# Designing a nanobody against a DUF2171 domain-containing protein

The target is a DUF2171 domain-containing protein from Microvirga aerilata.

Target sequence: MHQLQDIHPNMDVFSSDNRRVGVVSQVMGSILLLNCETGNHLPTAIPLAWVVEVDGLVRLAKSGASLHWLTS

Starting nanobody, numbered sequentially along the chain: EVQLQESGGGLVQAGGSLRLSCAASGSFNQHIIQGWYRQAPGKQREVVAVIVESVIVQYVDSVKGRFTISRDNAKNTVYLQMNSLKPEDTAVYYCNVSRNQTFFMFEWGKGTLVTVSS

Predicted complex (target, then binder):
């Protein structure tokens, strides 16, 4: 588990396959709020448990590849 | 494609209750992440409540103890039970859902107005 204090607003969020999914808005308990790339930058929530790396950016355990197919 | 329909909004006196519903239809079968958000006049849309996998729930502090998010998987519907309503809860309430189980694609409803009179 990465330290929550290392997650800050405006950090880029990437999927496990290196797709940029959005930017951090805030951490709210066990939820990471982010402004999604494809959501008109409105805040949306994902489980904080999906985060596997925090090193200047946030990386998730979930792939973005099938998101590409759903949007086409 | 996903289509969302919010219902249950209206005018209510302070201290009253409303139950919002967000029925999802279309080409998706299950959602991992669902939430309720609200936007008051002149303000940015803010999170109200989130439910993940029908188990993990989180609320903004201002509604804890008053609002309850829940899901009926058989009806593909997410609910927001709002009790002890305050004038500050007046807003257009929007639901969103993930488009499928694995990803960050979300669909938004058109919104339902809740007005709480003092």
């Amino acid at each position: 588990m990465h330290q929550l204090q290392d997650i800050h607003p405006n950090m880029d969020v990437f999927s496990s396959d290196n797709r940029r999914v959005g930017v951090v808005s805030q951490v709210m308990g066990s939820i990471l709020l982010l402004n999604c790339e494809t959501g008109n930058h409105l805040p949306t929530a994902i489980p904080l448990a999906w985060v596997v790396e925090v090193d200047g950016l946030v990386r998730l355990a979930k792939s973005g590849a099938s998101l590409h197919w759903l949007t086409s | 494609e996903v289509q969302l329909q919010e219902s249950g909004g209206g005018l209510v006196q302070a201290g009253g209750s409303l139950r919002l519903s967000c029925a999802a239809s279309g080409s998706f079968n299950q959602h991992i992440i669902q939430g309720w958000y609200r936007q008051a006049p002149g303000k940015q849309r803010e999170v109200v409540a989130v439910i993940v996998e029908s188990v993990i729930v989180q609320y903004v502090d201002s509604v804890k103890g008053r609002f309850t998010i829940s899901r009926d998987n058989a009806k593909n519907t997410v609910y927001l039970q709002m009790n002890s309503l305050k004038p500050e809860d007046t807003a257009v309430y929007y639901c969103n859902v993930s488009r499928n189980q694995t990803f960050f694609m979300f669909e938004w409803g058109k919104g339902t107005l809740v007005t709480v009179s003092s």

All structures and outcomes here are computed predictions, and none has been tested by experiment.

Step 1. The starting nanobody, our first baseline, receives Val52Ala in CDR2 and Asn96Asp and Phe106Leu in CDR3. Val52 rests against the target's Pro47 and Phe106 against its Thr44, while Asn96 has no regular partner. Predicted affinity decreases, and the baseline stands. The variant has no reliably modelled binding position. Shrinking two hydrophobic contact residues may cost packing, but the new charge could also matter.

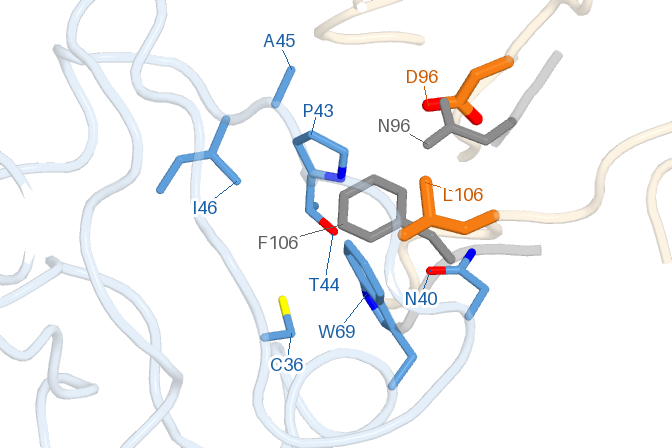
Phe106Leu and Asn96Asp near target Pro43, Thr44 and Ala45, with old side chains gray, new ones orange and target residues blue. Throughout, dashed lines are the polar contacts of just the one model drawn; only those that persist from model to model count as bonds in the text.

Step 2. Phe104Trp and Phe106Ser alter two CDR3 aromatics, the first touching target Val21 and Leu60, the second Thr44. Predicted affinity is essentially unchanged, so neither is kept. The nanobody shifts: Trp104 lies against target Thr44 and Trp69, Ser106 grazes Leu42, and binder Ile33 leaves target Ile46 and Pro47. The large indole's new packing may offset the losses.

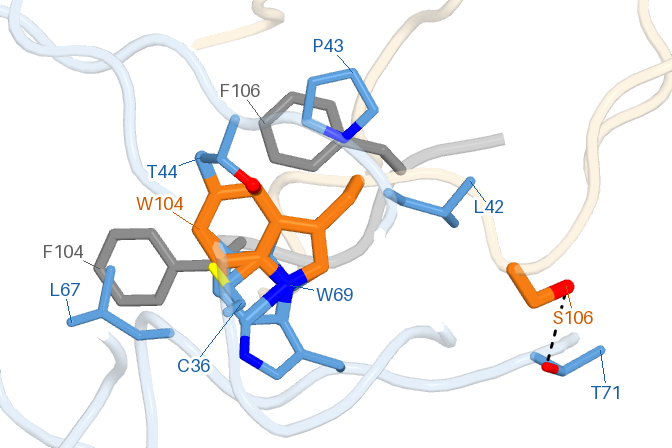
Phe104Trp and Phe106Ser near target Leu42, Thr44 and Trp69, with the old binder overlaid on the new pose.

Step 3. Asn100Ser and Phe103Pro both fall in CDR3, where Asn100 makes no lasting contact and Phe103 meets target Ser66. The variant performs on a par with the baseline in silico and is set aside. Ser100 brushes target Lys62, and Pro103 sits against Trp50. Proline often packs well on aromatic rings, so one contact may simply replace another.

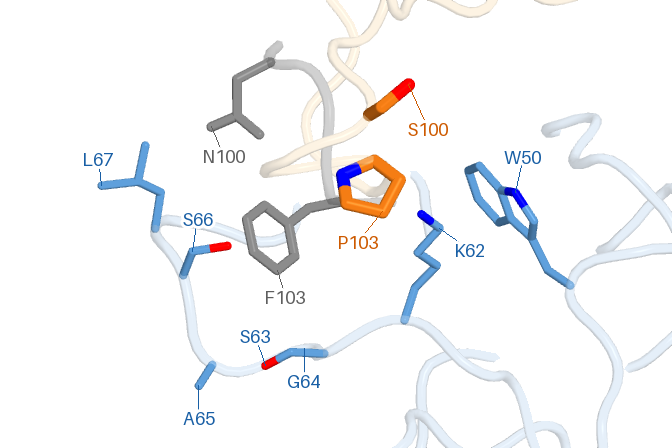
Phe103Pro and Asn100Ser beside target Trp50, Lys62 and Ser66.

Step 4. Ile32Met changes a CDR1 residue that just reaches target Trp50, and Met105Leu a CDR3 residue with no consistent contact. Predicted affinity holds level, and the baseline stays. Neither new side chain engages the target steadily, although binder Val52 picks up target Ile31. Conservative swaps at the margin of this pose seem to matter little.

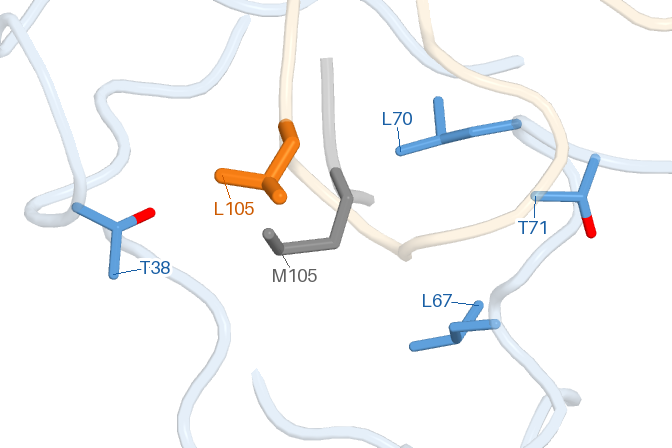
Met105Leu with target Thr38, Leu67, Leu70 and Thr71.

Step 5. Arg99Gln, Thr102Leu and Phe106Leu are all in CDR3. Arg99 has no stable partner, Thr102 lightly touches target Ser66, and Phe106 lies on Thr44. The variant underperforms in silico and is dropped. Its placement is uncertain, so contacts cannot explain the loss. Phe106Leu is shared with step 1, but each time it has other edits alongside.

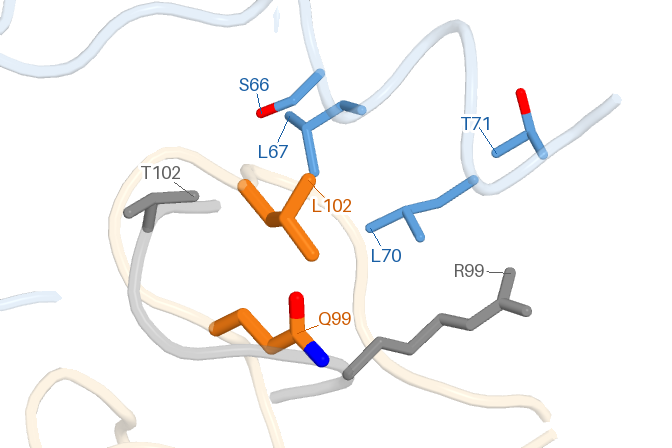
Thr102Leu and Arg99Gln near target Ser66, Leu67 and Leu70, with the variant overlaid on the baseline pose.

Step 6. Ile33Tyr in CDR1 joins Val52Lys and Tyr59Ile in CDR2. Ile33 covers target Ala45, Ile46, Pro47 and Trp50, Val52 adjoins Pro47, and Tyr59 skims Met28. Predicted affinity falls, and the edits are discarded. No dependable complex emerges. A bulky phenol and a charged lysine plausibly fit poorly on a nonpolar patch previously met by compact aliphatic side chains.

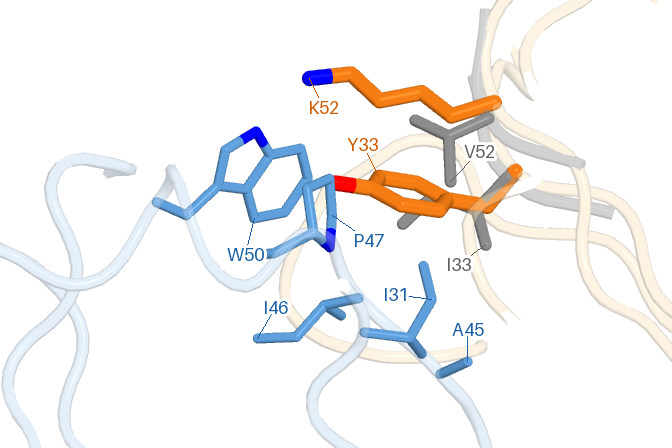
Ile33Tyr and Val52Lys by target Ala45, Ile46, Pro47 and Trp50, with the variant placed on the baseline pose.

Step 7. Tyr59Leu replaces the CDR2 ring that skims target Met28, and Phe106Tyr adds a hydroxyl to the CDR3 ring on Thr44. The result is a decrease in predicted affinity, leaving the baseline in place. The binding geometry is unresolved. The hydroxyl may be hard to accommodate, or Tyr59 may support the nanobody's own structure.

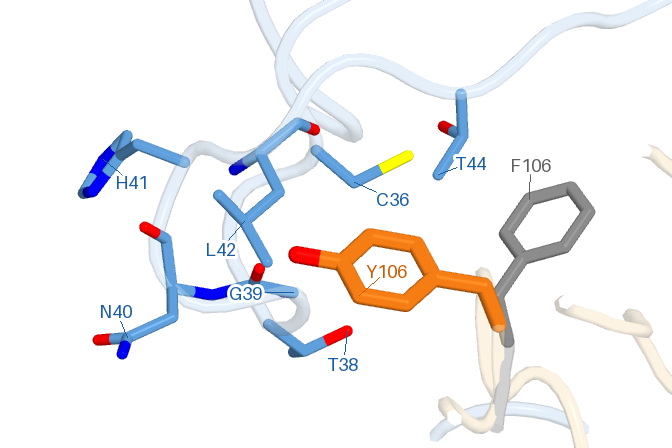
Phe106Tyr near target Asn40, Leu42 and Thr44, with the variant superposed on the baseline pose.

Step 8. Gln58Tyr in CDR2 is paired with Phe106Leu. Gln58 lies along target Met28, Gly29 and Ile31, where the chain turns between strands, and Phe106 contacts Thr44. This pair underperforms in silico and is not retained. The variant finds no well-defined position. A rigid ring may suit the turn less well than a flexible polar side chain.

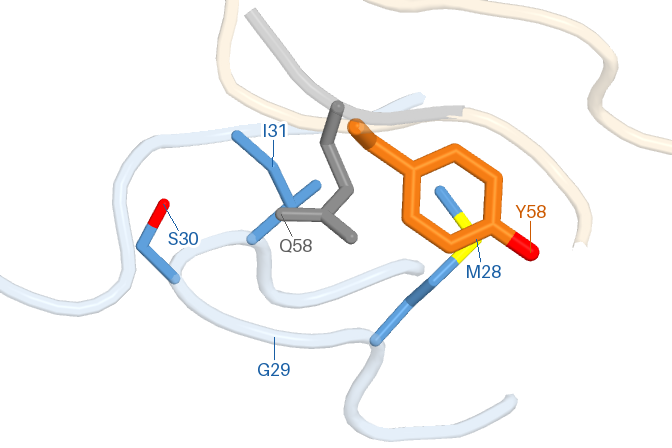
Gln58Tyr at target Met28, Gly29, Ser30 and Ile31, with the variant set on the baseline pose.

Step 9. Gln58Glu is paired with Phe106Leu, again replacing the contacts with target Met28, Gly29 and Ile31 and with Thr44. Predicted affinity increases, and this variant becomes the baseline. Glu58 preserves glutamine's packing and adds hydrogen bonds to target Ser30, including its backbone, while Leu106 only grazes Leu42. As the pose shifts, binder Ile56 gains target Ile31 and binder Ile33 loses Ile46 and Pro47. Steps 8 and 9 differ only at position 58, so glutamate is favored over tyrosine there, probably because its carboxylate accepts hydrogen bonds from the turn. The separate effect of Leu106 remains unknown.

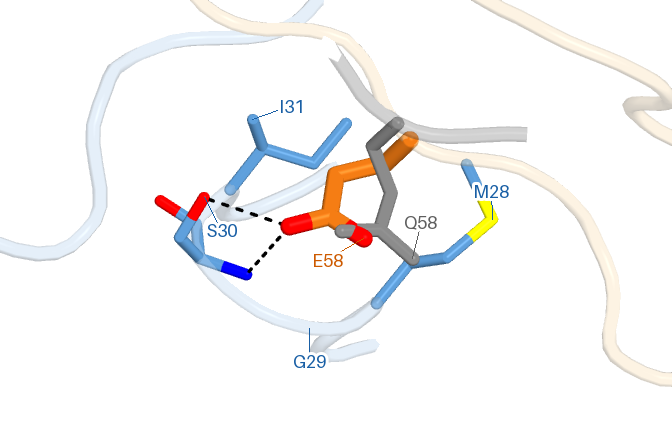
Gln58Glu against target Met28, Gly29, Ser30 and Ile31.

Step 10. Val50Ala in CDR2 accompanies Thr102Ile in CDR3. In the current baseline, Val50 presses on target Ile31 and Thr102 on His68. Predicted affinity falls, so both edits are left behind. Ala50 hardly reaches target Ile31, and Ile102 only brushes Ser66 and His68. The nanobody moves, bringing CDR1 onto target Ile46 and Pro47 but separating binder Ile56 from Ile31 and Glu58 from Met28. Looser packing around the turn may outweigh the gains.

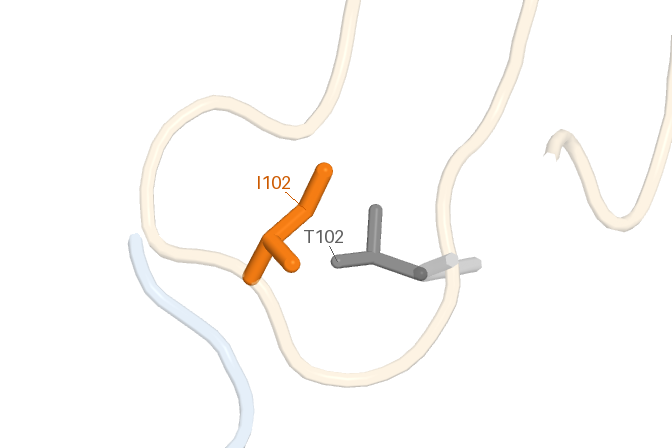
Thr102Ile with the old binder overlaid on the new pose, and no target residue near enough to draw.

Step 11. Val52Leu and Met105Trp enlarge a CDR2 residue touching target Ile31, Ile46 and Pro47 and a CDR3 residue touching Thr44. In silico the variant underperforms, and the baseline is retained. Leu52 keeps only Pro47, while Trp105 lies on target Asn40 and Leu42. The shifted pose adds contacts elsewhere, including a hydrogen bond from framework Tyr37 to the backbone of target Pro43. These apparently fail to make up for the disturbed fit, which may reflect the extra bulk.

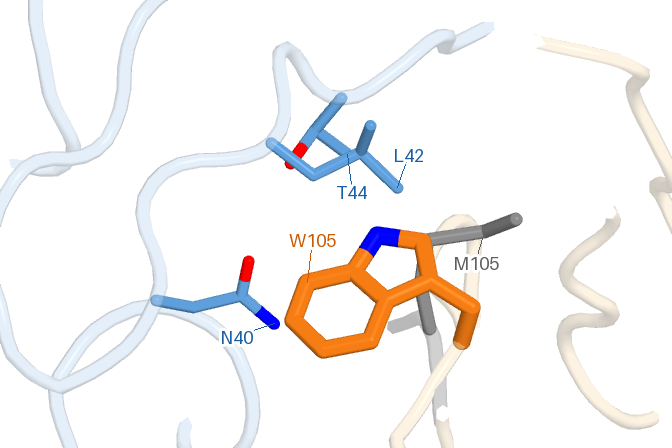
Met105Trp near target Asn40, Leu42 and Thr44, with the old binder superposed on the new pose.

Step 12. Ile33Gln, Val52Trp and Phe104Ala span all three CDRs. Ile33 contacts target Ala45, Val52 nestles among Ile31, Ile46 and Pro47, and Phe104 meets Thr38. Predicted affinity falls sharply, and nothing is carried forward. No trustworthy pose is found. A polar amide on a nonpolar surface, an indole in valine's space and the loss of a phenyl ring could each contribute.

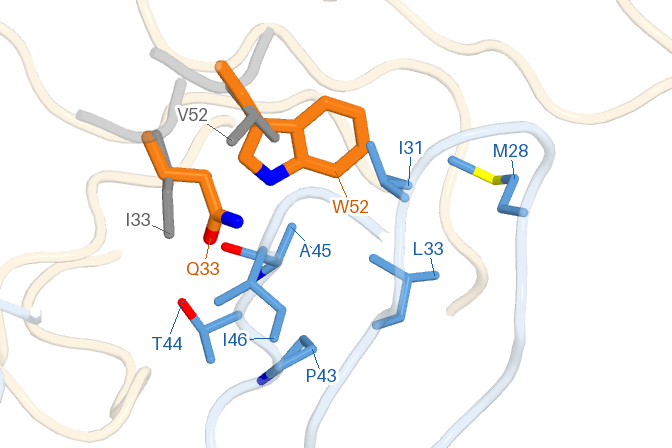
Val52Trp and Ile33Gln near target Ile31, Ala45 and Ile46, with the variant overlaid on the baseline pose.

Step 13. Ile56Val and Glu58Ile both lie in CDR2. Ile56 touches target Ile31 and Pro47, and Glu58 lines the turn and hydrogen-bonds to Ser30. A large decrease in predicted affinity follows, and the baseline stays. The complex cannot be modelled with confidence. Isoleucine's side chain cannot make those hydrogen bonds, which fits steps 8 and 9, although the shorter Val56 may share responsibility.

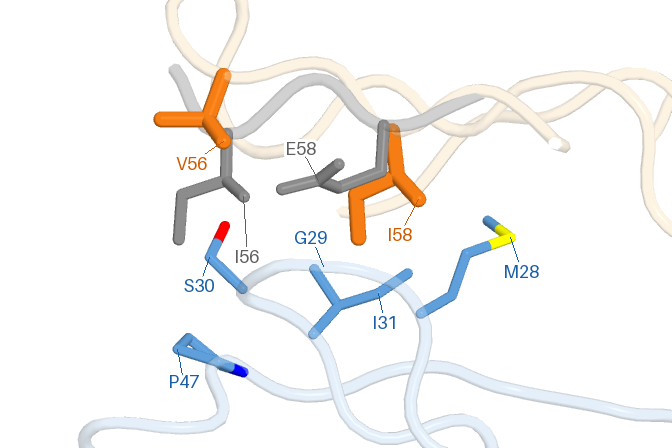
Glu58Ile and Ile56Val by target Gly29, Ser30, Ile31 and Pro47, with the variant placed on the baseline pose.

Step 14. Arg99Ile, Phe104Tyr and Leu106Val alter CDR3, where Arg99 grazes target Ser72, Phe104 rests on Thr38 and Leu106 grazes Leu42. Predicted affinity barely moves, so the edits are not adopted. In a shifted pose, Ile99 brushes target Trp69, and Tyr104 brushes Leu67 and Trp69. Val106 settles against target His41, Leu42 and Pro43, with a backbone hydrogen bond to His41. Binder Asn96 gains a hydrogen bond to target Thr44, while Ile56 loses Ile31. The new contacts do not explain the flat result.

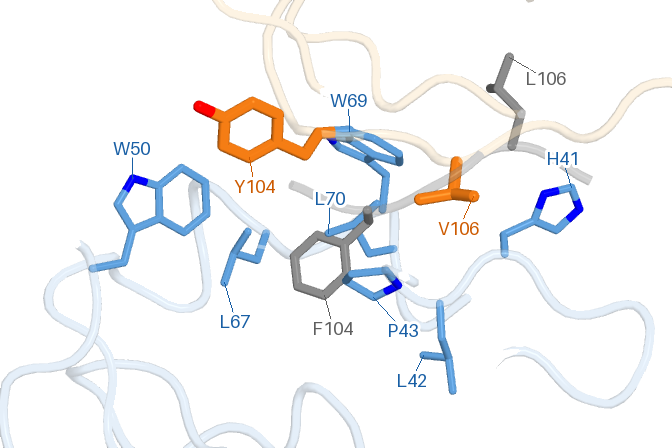
Phe104Tyr and Leu106Val near target His41, Leu42, Leu67 and Trp69, with the old binder set on the new pose.

Step 15. Tyr59Gly in CDR2 is combined with Arg99Gln and Thr102Lys in CDR3. Tyr59 and Arg99 make glancing contact with target Met28 and Ser72 respectively, and Thr102 sits against His68. The variant underperforms by a wide margin in silico and is dropped. Its position on the target is unsettled. Glycine may loosen the binder's strand, and lysine may fit poorly beside target His68, but the effects cannot be separated.

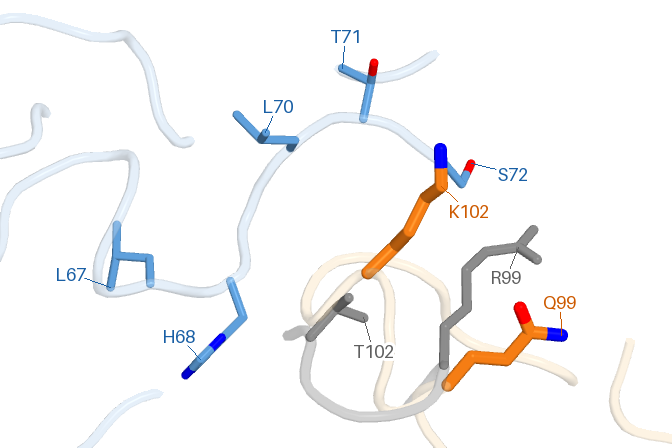
Thr102Lys and Arg99Gln near target His68 and Ser72, with the variant superposed on the baseline pose.

Step 16. Val52Leu in CDR2 comes with Arg99Ile and Gln101Gly in CDR3. Val52 contacts target Ile31, Ile46 and Pro47, while Arg99 just reaches Ser72 and Gln101 just reaches His68. Predicted affinity decreases, and the baseline is unchanged. The pose shifts, Ile99 has no steady partner, and Gly101 skims target Leu67. Leu52 holds target Ile31 and Pro47 but loses Ile46, as in step 11. Valine's compact shape may fit better, though a more flexible CDR3 could also cost something.

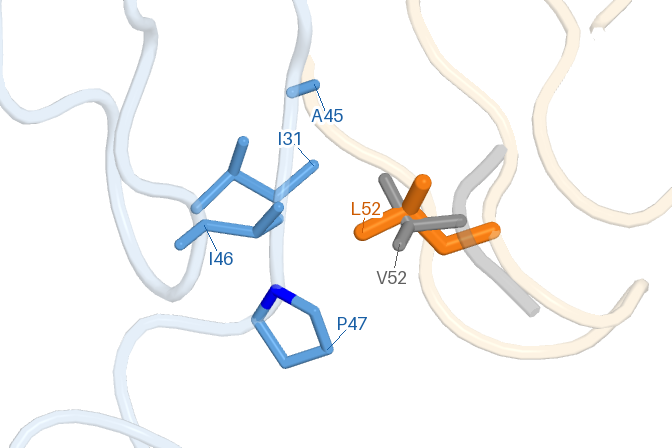
Val52Leu among target Ile31, Ala45, Ile46 and Pro47.

Step 17. Ile32Val and Ile33Leu in CDR1 accompany Ser98Leu in CDR3. Ile33 touches target Ala45, and neither Ile32 nor Ser98 has a regular contact. Predicted affinity rises greatly, and all three edits enter the baseline. The nanobody adopts a different pose, with Val32 on target Pro47, Leu33 along Ala45, Ile46 and Pro47, and Leu98 against Trp50 and Trp69. Leucine offers those tryptophans a nonpolar surface that serine lacks. Burying this patch together with the neighboring strand probably explains the gain, though no single edit can be credited.

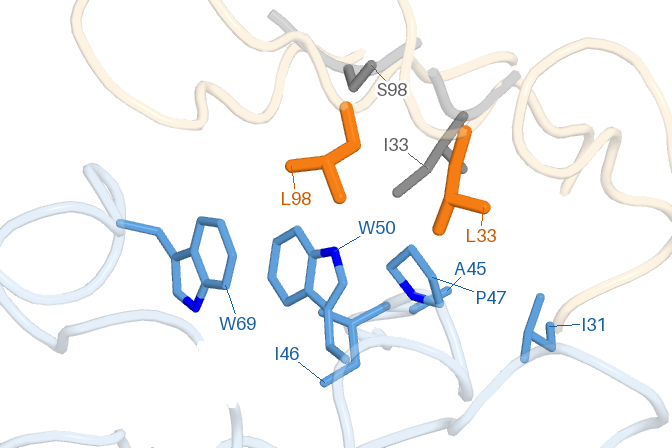
Ile33Leu and Ser98Leu near target Ile46, Pro47, Trp50 and Trp69, with the old binder overlaid on the new pose.

Step 18. Asn100Glu and Met105Tyr are both in CDR3. Asn100 has no lasting contact, and Met105 now lies against target His68. The variant outperforms the baseline in silico, and both edits are kept. Glu100 also lacks a steady partner, while Tyr105 maintains the His68 contact. Tyrosine's ring may pack better on the imidazole, or the added charge may help indirectly, but the unchanged partners leave the reason open.

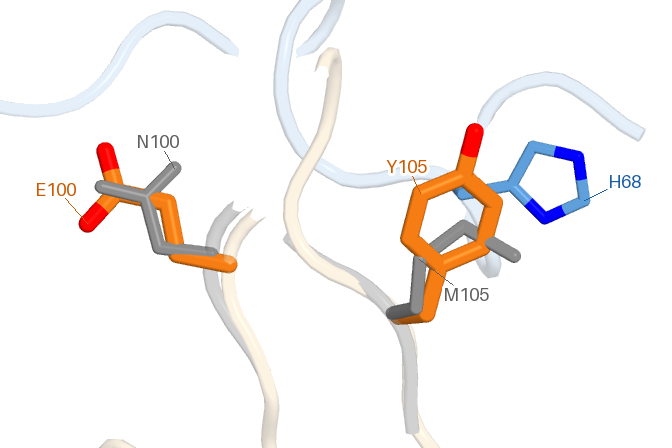
Met105Tyr and Asn100Glu, shown with target His68.

The best design overall comes from step 18 and carries Ile32Val, Ile33Leu, Gln58Glu, Ser98Leu, Asn100Glu, Met105Tyr and Phe106Leu. Its interface is confidently modelled, and its predicted affinity is far above that of the starting nanobody.

Final sequence: EVQLQESGGGLVQAGGSLRLSCAASGSFNQHVLQGWYRQAPGKQREVVAVIVESVIVEYVDSVKGRFTISRDNAKNTVYLQMNSLKPEDTAVYYCNVLREQTFFYLEWGKGTLVTVSS

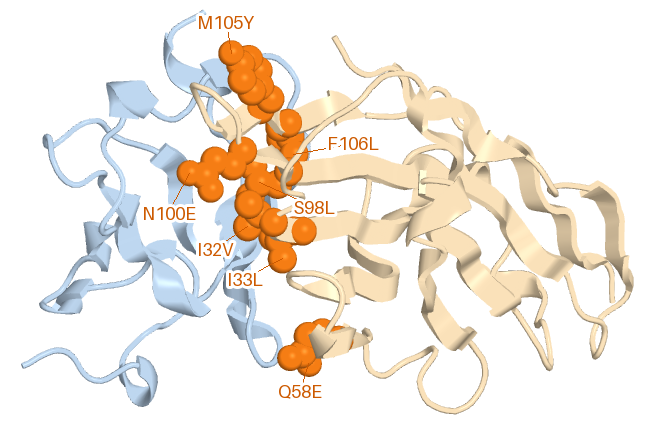
The whole final complex, with the target pale blue, the binder pale orange and side chains that differ from the start as orange spheres.

For this target, the predictions favor broad nonpolar packing with a polar anchor at the turn. Aliphatic side chains at binder positions 32, 33 and 98 cover target Ala45, Ile46, Pro47, Trp50 and Trp69. Glutamate at binder position 58 hydrogen-bonds to target Ser30. Nearby, binder Val47 meets target Met28 and Leu33, and binder Val50 meets Ile31. Framework Tyr37, Arg45 and Trp108 together enclose target Leu42 and Pro43.

On the target's helical side, the favored design uses CDR3 aromatics. Binder Phe103 and Tyr105 contact target His68, while Phe104 lies against Trp50, Lys62, Ser66 and Leu67 and forms backbone hydrogen bonds with Ser66 and His68. Binder Leu106 adds packing on target Trp69.

The predictions disfavor variants with tyrosine or glutamine at binder position 33, tyrosine or isoleucine at 58, or alanine at 50. Every variant replacing Val52, Tyr59 or Thr102 also underperforms in silico. These edits all come in combinations and precede the change of pose in step 17, so they are cautions rather than fixed rules.